Interviewer: The target is a GP-PDE domain-containing protein from Flavobacteriales: MNKEQIIIHRVNSIEFLKLIEHKFGCEIDIRTNGSSLILNHDPFASGESLIDFLDEYRHGTLVLNIKETGIEKTVLEEIRKRNISSYFLLDVEMPYTIKATMRNEKNIAVRFSEFETIENASFFISKLNWIWIDSITKVPINKENFKIINQYNICVVCPSLWNRVNEINNVKQNLDSYRFNNIKVITKMNHVNNWLKK

The starting binder is a nanobody: QVQLVESGGGSVQPGESLRLSCQASGRSIILFSMAWYRQAPGKQRELVARILLLGETSYGDSAWGRFTISRDNTRNTVYLQMTSLNVEDTAVYYCNGVYLDEDEDNKVYDYWGRGTQVTVSS

The two are predicted to dock like this:
């Protein structure tokens, strides 16, 4: 894969962001602390200001993992102010997602995994732009579901996020056997080189 | 415990070259972003050169075109090749390493060497 196809997992600080080359995308976890938007994967904690983080953002695709229902519109307002053109919301609750499709807000990921069915993903074809393919015990892509998946911009979760580093090469080879239109992978900094060409 | 030790400083005349070295110990620099900073008397510390974990380099305005940062992960060492030195390059040069610990909640650790003096005088 090229650098533009790689998204770095859990970039919840400006210190970490500054270690990442601008061609890579980043995934962040968004919560509130009082009236402020912050970055933290865990609840009941402080964190980096979302606004301060976005002011520093010059990188690729931005994955906005929504950890609290009700902040989606406020997050999107801050994104629009900064002209960030490549982004999507992740882990948005279904009621928000349904209303968003009615308003033509398409930069939301539908999930697909062993526990989140391809049939559910098929309902959002042409309504949502992204599919998030989790790899909890395996990458669930096969010949039967490929055509549905390929109607989306795709983000596949690297098996290393589930402590299966030894499977990265096999997953790469399997993904290369398909003709995906637009595919990205989310991974850790430690495993970026496993995904890069050569 | 991570330690950074600079060497290769000294006194030179304007137009001459020096190569600074920074030897790391305690941990491999393969997961570090490495940099050289300098501080002249009465001035603030400034970035000279940086090399990110995957090899992208960047340079401070005063160093661009004259200095080159490089790394040798097998020797656990970072270098600064300085050419066309002038009196304004006189400073203490510091090695900096920034470590990302993805196993410990993505914590970022900042390490500094003690510095090495570079003096350019006619």

Where do they meet?

Designer: The site spans the target's helical Glu15, Phe16 and Leu19, loop residues Glu21 to Phe24, and the stretch from Lys188 to Asn193. The binder's CDR2 loop lies against Leu19, Glu21 and Phe24, CDR3 covers Glu15 and Phe16, and both reach Met189. Numbering is sequential along each chain, not by an antibody scheme. All structures and binding effects here come from computation, not measurement.

Interviewer: The baseline is the best design so far, initially this nanobody. Do S33D and G55Y improve its fit?

Designer: No, predicted binding is far worse. The binder's Ser33 in CDR1 only grazes target Leu19, and Gly55 in CDR2 grazes Glu21. The variant has no reliable pose, so charge beside a leucine and bulk replacing glycine are only suspects.

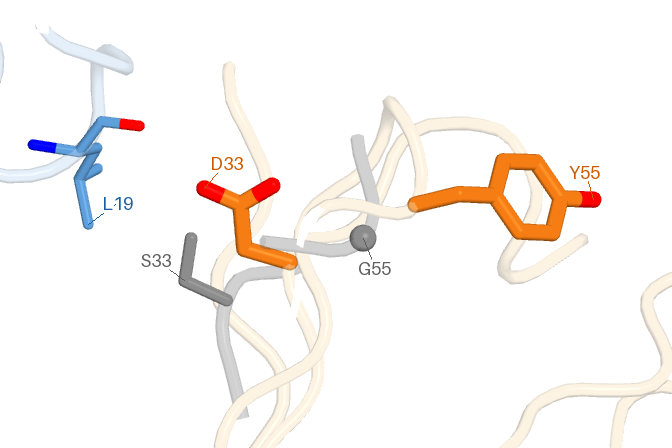
S33D and G55Y near target Leu19, with old side chains gray, new ones orange and target residues blue. These views use one predicted model apiece and draw its polar contacts as dashes; the discussion ignores those that don't recur across predictions.

Interviewer: I'm tempted to drop L31V with V98L. Would I miss a better binder?

Designer: No, it is predicted to bind about the same. Shortening CDR1's Leu31 loses its contact with target Asn190. In CDR3, Leu98 rests on target Leu19 as valine does, and the binder's Val108 joins it. These small changes may cancel or matter little.

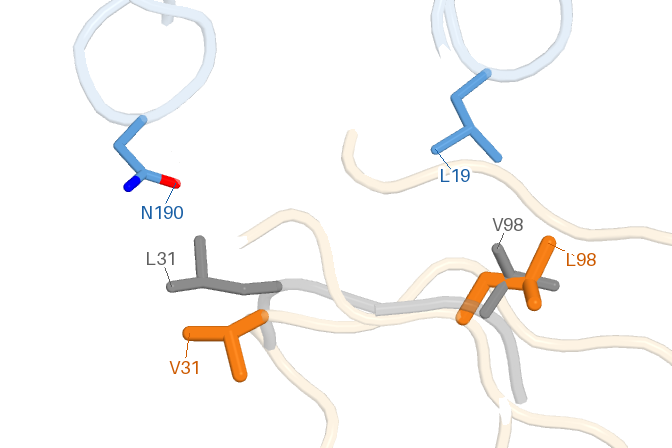
V98L and L31V with target Leu19 and Asn190.

Interviewer: Are L54E and V108I together favourable or unfavourable?

Designer: Unfavourable, by prediction. CDR2's Leu54 lies against target Phe24 and Val192. Glutamate reaches Met189 but gives up Val192 and brings negative charge close to Glu21. That repulsion plausibly outweighs CDR3's Ile108 adding target Phe16 to its Glu15 contact.

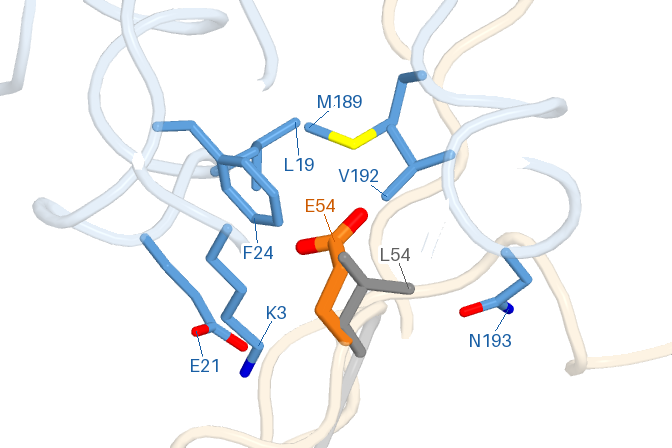
L54E among target Glu21, Phe24, Met189 and Val192.

Interviewer: Is L53R with V108I predicted to improve on the baseline?

Designer: Yes, an improvement, and both mutations carry forward. In CDR2, Arg53 keeps leucine's packing on target Met189 and adds a hydrogen bond to Asn190, as suits a long chain with a polar tip. Ile108 extends valine's reach from Glu15 to Phe16 and Leu19. Either could supply the gain.

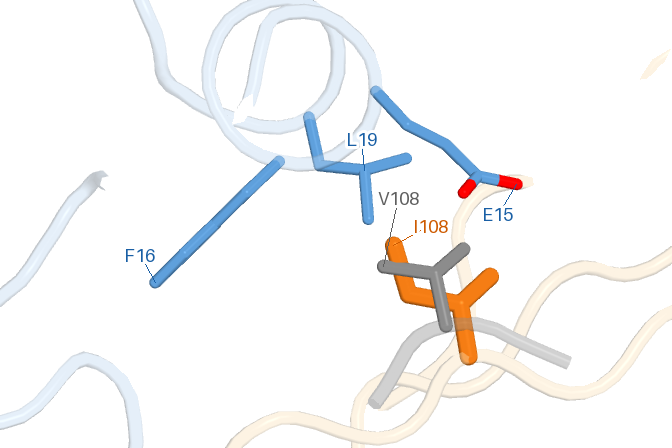
V108I against target Glu15, Phe16 and Leu19.

Interviewer: Do L54K and L100A make the surfaces more complementary?

Designer: No, modelled binding falls sharply. Lys54 hydrogen-bonds to target Asn193 but leaves Phe24. CDR3's Leu100 bridges target Phe16 and Met189, whereas alanine reaches only Phe16. New salt bridges elsewhere apparently cannot replace that hydrophobic packing.

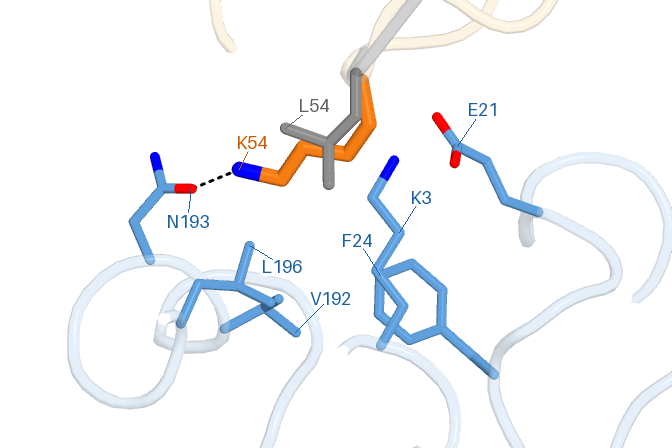
L54K near target Glu21, Phe24 and Asn193.

Interviewer: Would skipping L54F with D105G mean missing a better binder?

Designer: Yes, keep it; predicted binding improves, and this becomes the baseline. Phe54 retains target Glu21 and Phe24 and spreads across Met189, Val192 and Asn193, while its backbone gains a hydrogen bond to Lys3. Position 105 in CDR3 has no lasting contact as this baseline's aspartate or as glycine. A ring filling a largely hydrophobic patch is the likelier explanation, though the trial doesn't isolate it.

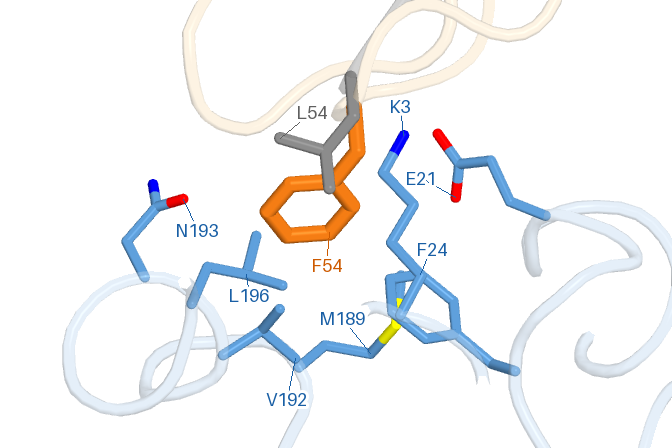
L54F among target Lys3, Glu21, Phe24, Met189, Val192 and Asn193.

Interviewer: How would you class E102Q with N106T, both in CDR3?

Designer: Unfavourable in the model. Glu102 hydrogen-bonds to target Asn190's side chain and the backbone of Met189 and Asn190. Glutamine rearranges that network and reaches His9, while the binder's Arg53 lets go of Asn190. Thr106 stays on target Phe16 but lacks asparagine's bond to the Arg10 backbone. The original polar groups seem better placed.

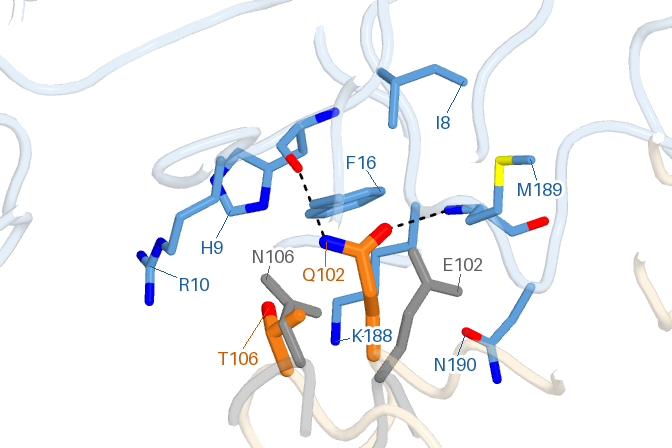
E102Q and N106T near target His9, Arg10, Phe16, Met189 and Asn190.

Interviewer: Would you tell me whether L52V with I108R is expected to beat the baseline?

Designer: No, it is a large predicted step backward. CDR2's Leu52 normally rests on target Leu19 and Glu21, and Ile108 on Glu15, Phe16 and Leu19. No dependable pose emerges, so I can only suggest that shortening one and charging the other weakens the cover over Leu19.

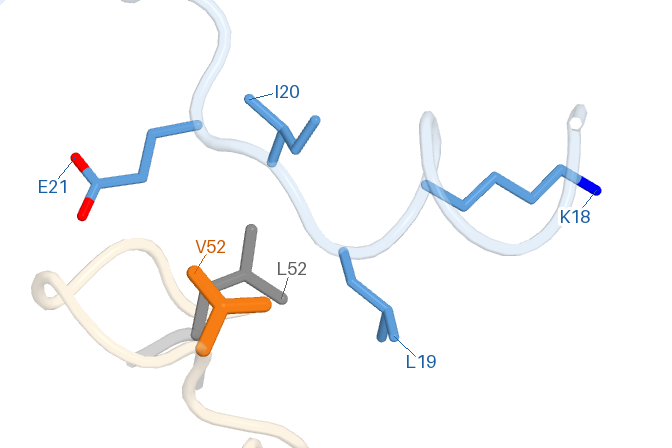
L52V beside target Leu19 and Glu21.

Interviewer: Do L52Y and E56Y improve complementarity?

Designer: No, computed binding worsens. Tyr52 adds target Ile20 to leucine's contacts, but the binder's Phe54 and Gly55 lose contacts with Glu21. In CDR2, Glu56 hydrogen-bonds to target His22 through both the histidine's side chain and its backbone, and tyrosine does neither. The rings may unsettle the loop.

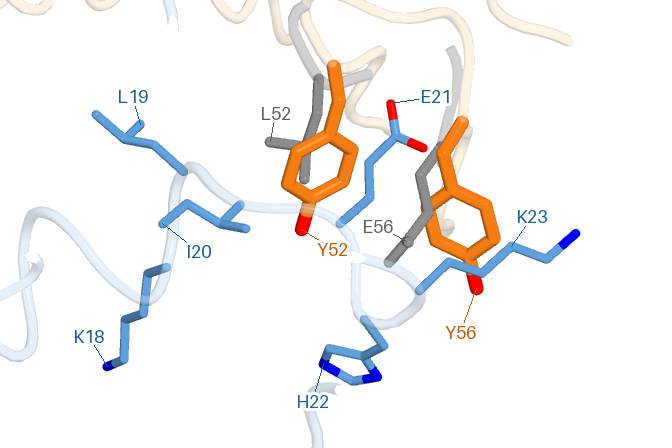
L52Y and E56Y along target Leu19, Ile20, Glu21 and His22.

Interviewer: Suppose I drop L52F, N106H and I108L. Do I lose a better binder?

Designer: No, drop that variant; predicted binding declines. Phe52 touches the same residues as leucine, while the binder's Glu56 loses its His22 bonds. His106 packs against target Arg10 instead of bonding to its backbone. Leu108 keeps Glu15 but leaves Phe16 and Leu19, suggesting that branching matters as well as hydrophobicity.

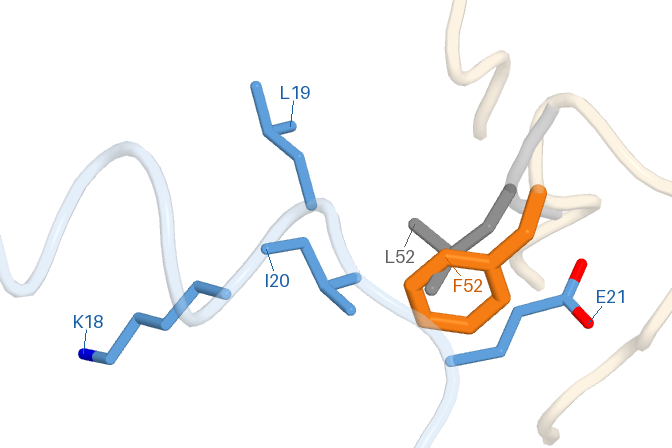
L52F beside target Leu19 and Glu21.

Interviewer: Is S33W with I108M favourable or unfavourable?

Designer: The prediction is unfavourable. Trp33 reaches target Phe16, Leu19 and Met189, well beyond serine, and Met108 keeps isoleucine's partners. However, the binder's Val98 comes off Leu19 and Asn106 off Phe16. Tryptophan may be displacing neighbours that already cover this surface.

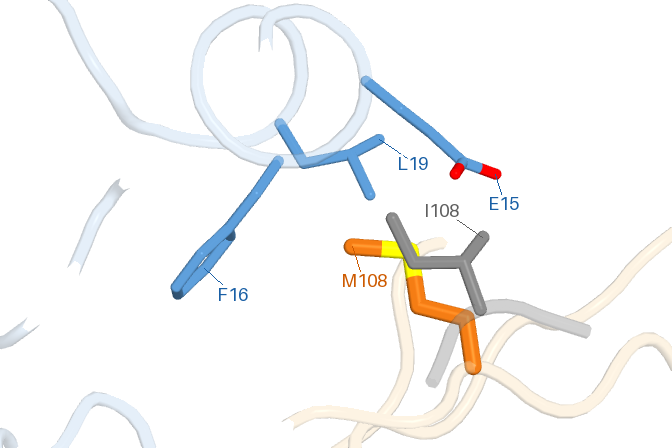
I108M against target Glu15, Phe16 and Leu19.

Interviewer: Are R53G, F54W and E102L together predicted to be an improvement?

Designer: No, a major setback, with no trustworthy pose. The mutations remove the Arg53 and Glu102 side chains that bond to target Asn190, and enlarge the ring beside Phe24. Any of those could be responsible.

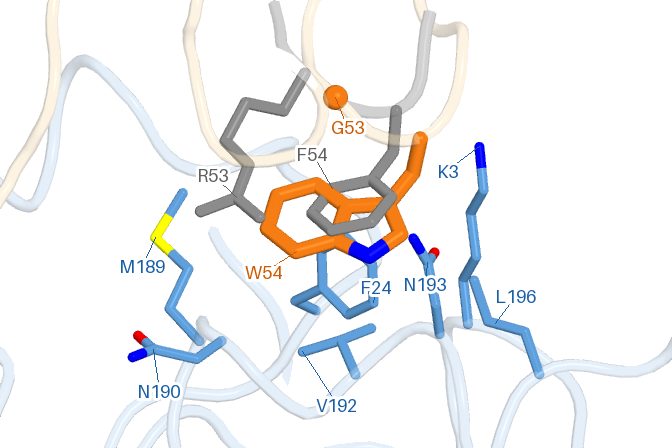
F54W and R53G near target Phe24, Met189, Asn190 and Val192.

Interviewer: Do L31E, F32L and D110R give a better match to the target?

Designer: Yes, predicted binding improves, and all three enter the baseline. In CDR3, Asp110 has no stable contact, whereas arginine packs against target Glu15 and forms a salt bridge. Reversing the charge near an acid is a plausible benefit. In CDR1, Leu31 only brushes target Asn190, and neither Glu31 nor either residue at 32 holds a contact, so their contribution is unclear.

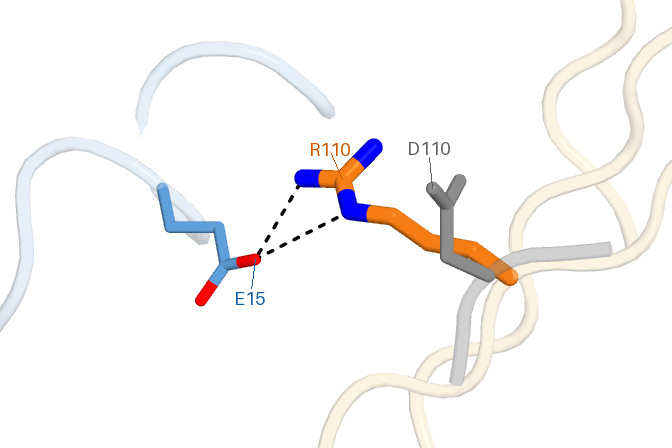
D110R with target Glu15.

Interviewer: I'm inclined to set aside E56N with L100Y. Would I be overlooking a better binder?

Designer: No, expected binding drops steeply. The shorter Asn56 stays with target Glu21 but loses His22, and the binder's Arg53 and Phe54 lose their backbone bonds to Glu21. Tyr100 keeps target Phe16 without Met189. Both loops appear less well seated.

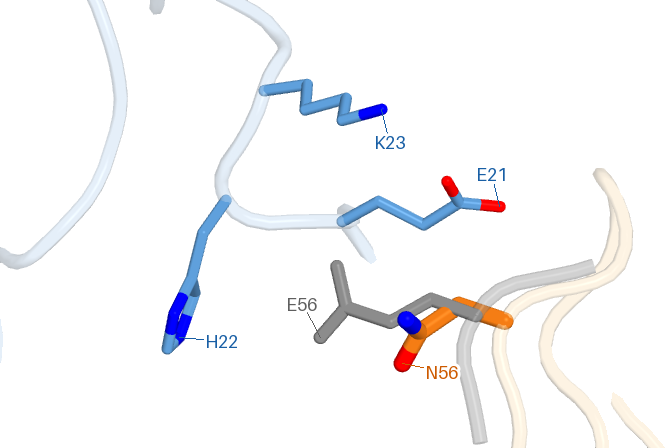
E56N near target Glu21 and His22.

Interviewer: Which way do F54A and L100I move binding?

Designer: Unfavourably, the model says. Ala54 preserves the backbone bonds and touches target Glu21 and Phe24, but cannot reach Met189, Val192 or Asn193. Ile100 also loses Met189, as alanine and tyrosine do there. Leucine's particular shape seems to let it span the gap from Phe16.

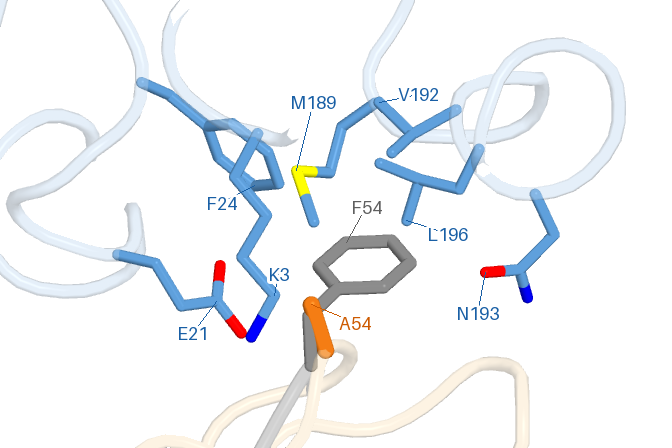
F54A among target Glu21, Phe24, Met189, Val192 and Asn193.

Interviewer: Is the variant with I30S, V98I and R110N predicted to surpass the baseline?

Designer: No, they are roughly equal, so the baseline stays. CDR1's position 30 has no steady contact either way, and Ile98 sits on target Leu19 like valine. Asn110 loses the Glu15 salt bridge without evident cost. Perhaps removing aspartate matters more than adding arginine, or the other mutations compensate.

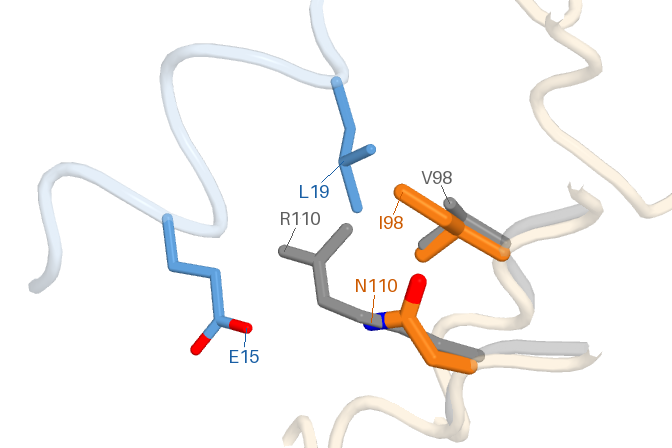
V98I and R110N with target Glu15 and Leu19.

Interviewer: Do F54V and I108Y improve the fit?

Designer: No, predicted binding is much worse. Val54 picks up target Leu196 but gives up Met189, Val192, Asn193 and the Lys3 bond. Tyr108 keeps isoleucine's partners and bonds to target Ser13 and the Phe16 backbone, yet the binder's Leu100 loses Met189 and Arg110 loses packing on Glu15. A poorly filled patch and a crowded CDR3 may both contribute.

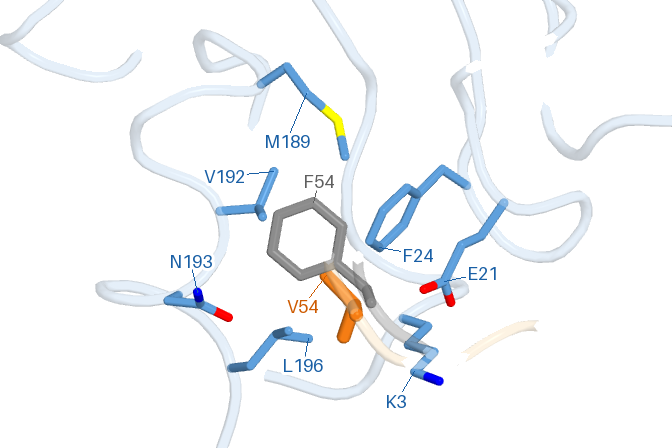
F54V among target Phe24, Met189, Val192, Asn193 and Leu196.

Interviewer: Would leaving out L52F with V98F cost me a better binder?

Designer: No, modelled binding declines. Phe98 touches target Leu19 just as valine does, and Phe52 adds Ile20. Meanwhile the binder's Arg53 and Phe54 lose contacts with Glu21, and Glu56 loses its His22 backbone bond and approaches Glu21's like charge. Every aromatic tried at 52 coincides with disturbed CDR2 contacts, which suggests crowding.

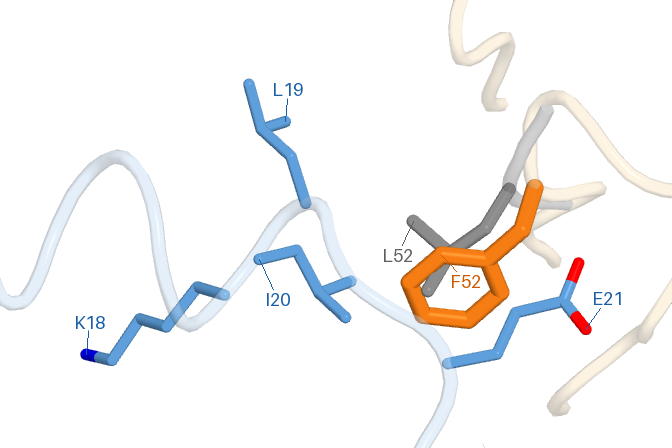
L52F near target Leu19, Ile20 and Glu21.

Interviewer: Which design comes out best overall?

Designer: The one carrying L31E, F32L, L53R, L54F, D105G, V108I and D110R. It is predicted to bind far better than the start, with a confidently modelled interface.

Its sequence is: QVQLVESGGGSVQPGESLRLSCQASGRSIIELSMAWYRQAPGKQRELVARILRFGETSYGDSAWGRFTISRDNTRNTVYLQMTSLNVEDTAVYYCNGVYLDEDEGNKIYRYWGRGTQVTVSS

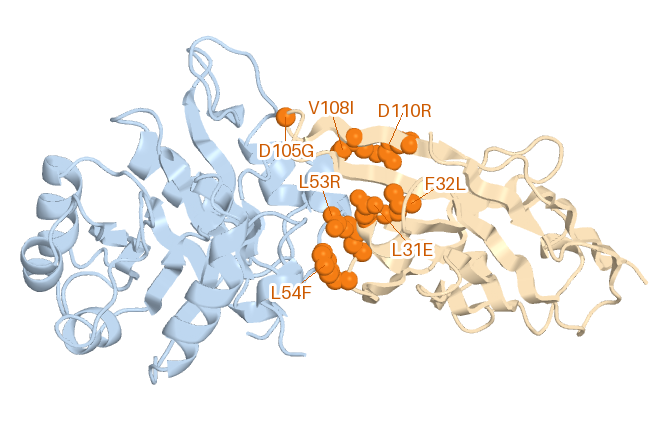
The final complex, with the target pale blue, the binder pale orange and side chains that differ from the start as orange spheres.

Interviewer: What does this target want from a binder?

Designer: The predictions favour well-fitted hydrophobic side chains edged by hydrogen bonds, though every trial combines mutations, so individual preferences are inferred. In CDR2, they favour leucine at 52 over target Leu19, phenylalanine at 54 across Phe24, Met189 and Val192, arginine at 53 reaching Asn190, and glutamate at 56 bonding to His22, with the loop's backbone held against Glu21.

In CDR3, they favour leucine at 100 between target Phe16 and Met189, isoleucine at 108 over Phe16 and Leu19, glutamate at 102 at Met189 and Asn190, and asparagine at 106 at the Arg10 backbone. Position 98 seems to accept valine, leucine or isoleucine, and arginine at 110 suits target Glu15 but looks dispensable.

They disfavour charged or small residues at 54, replacing Leu100, and large rings at 33, 52, 98 or 108, where any added contact tends to come with losses for the neighbours.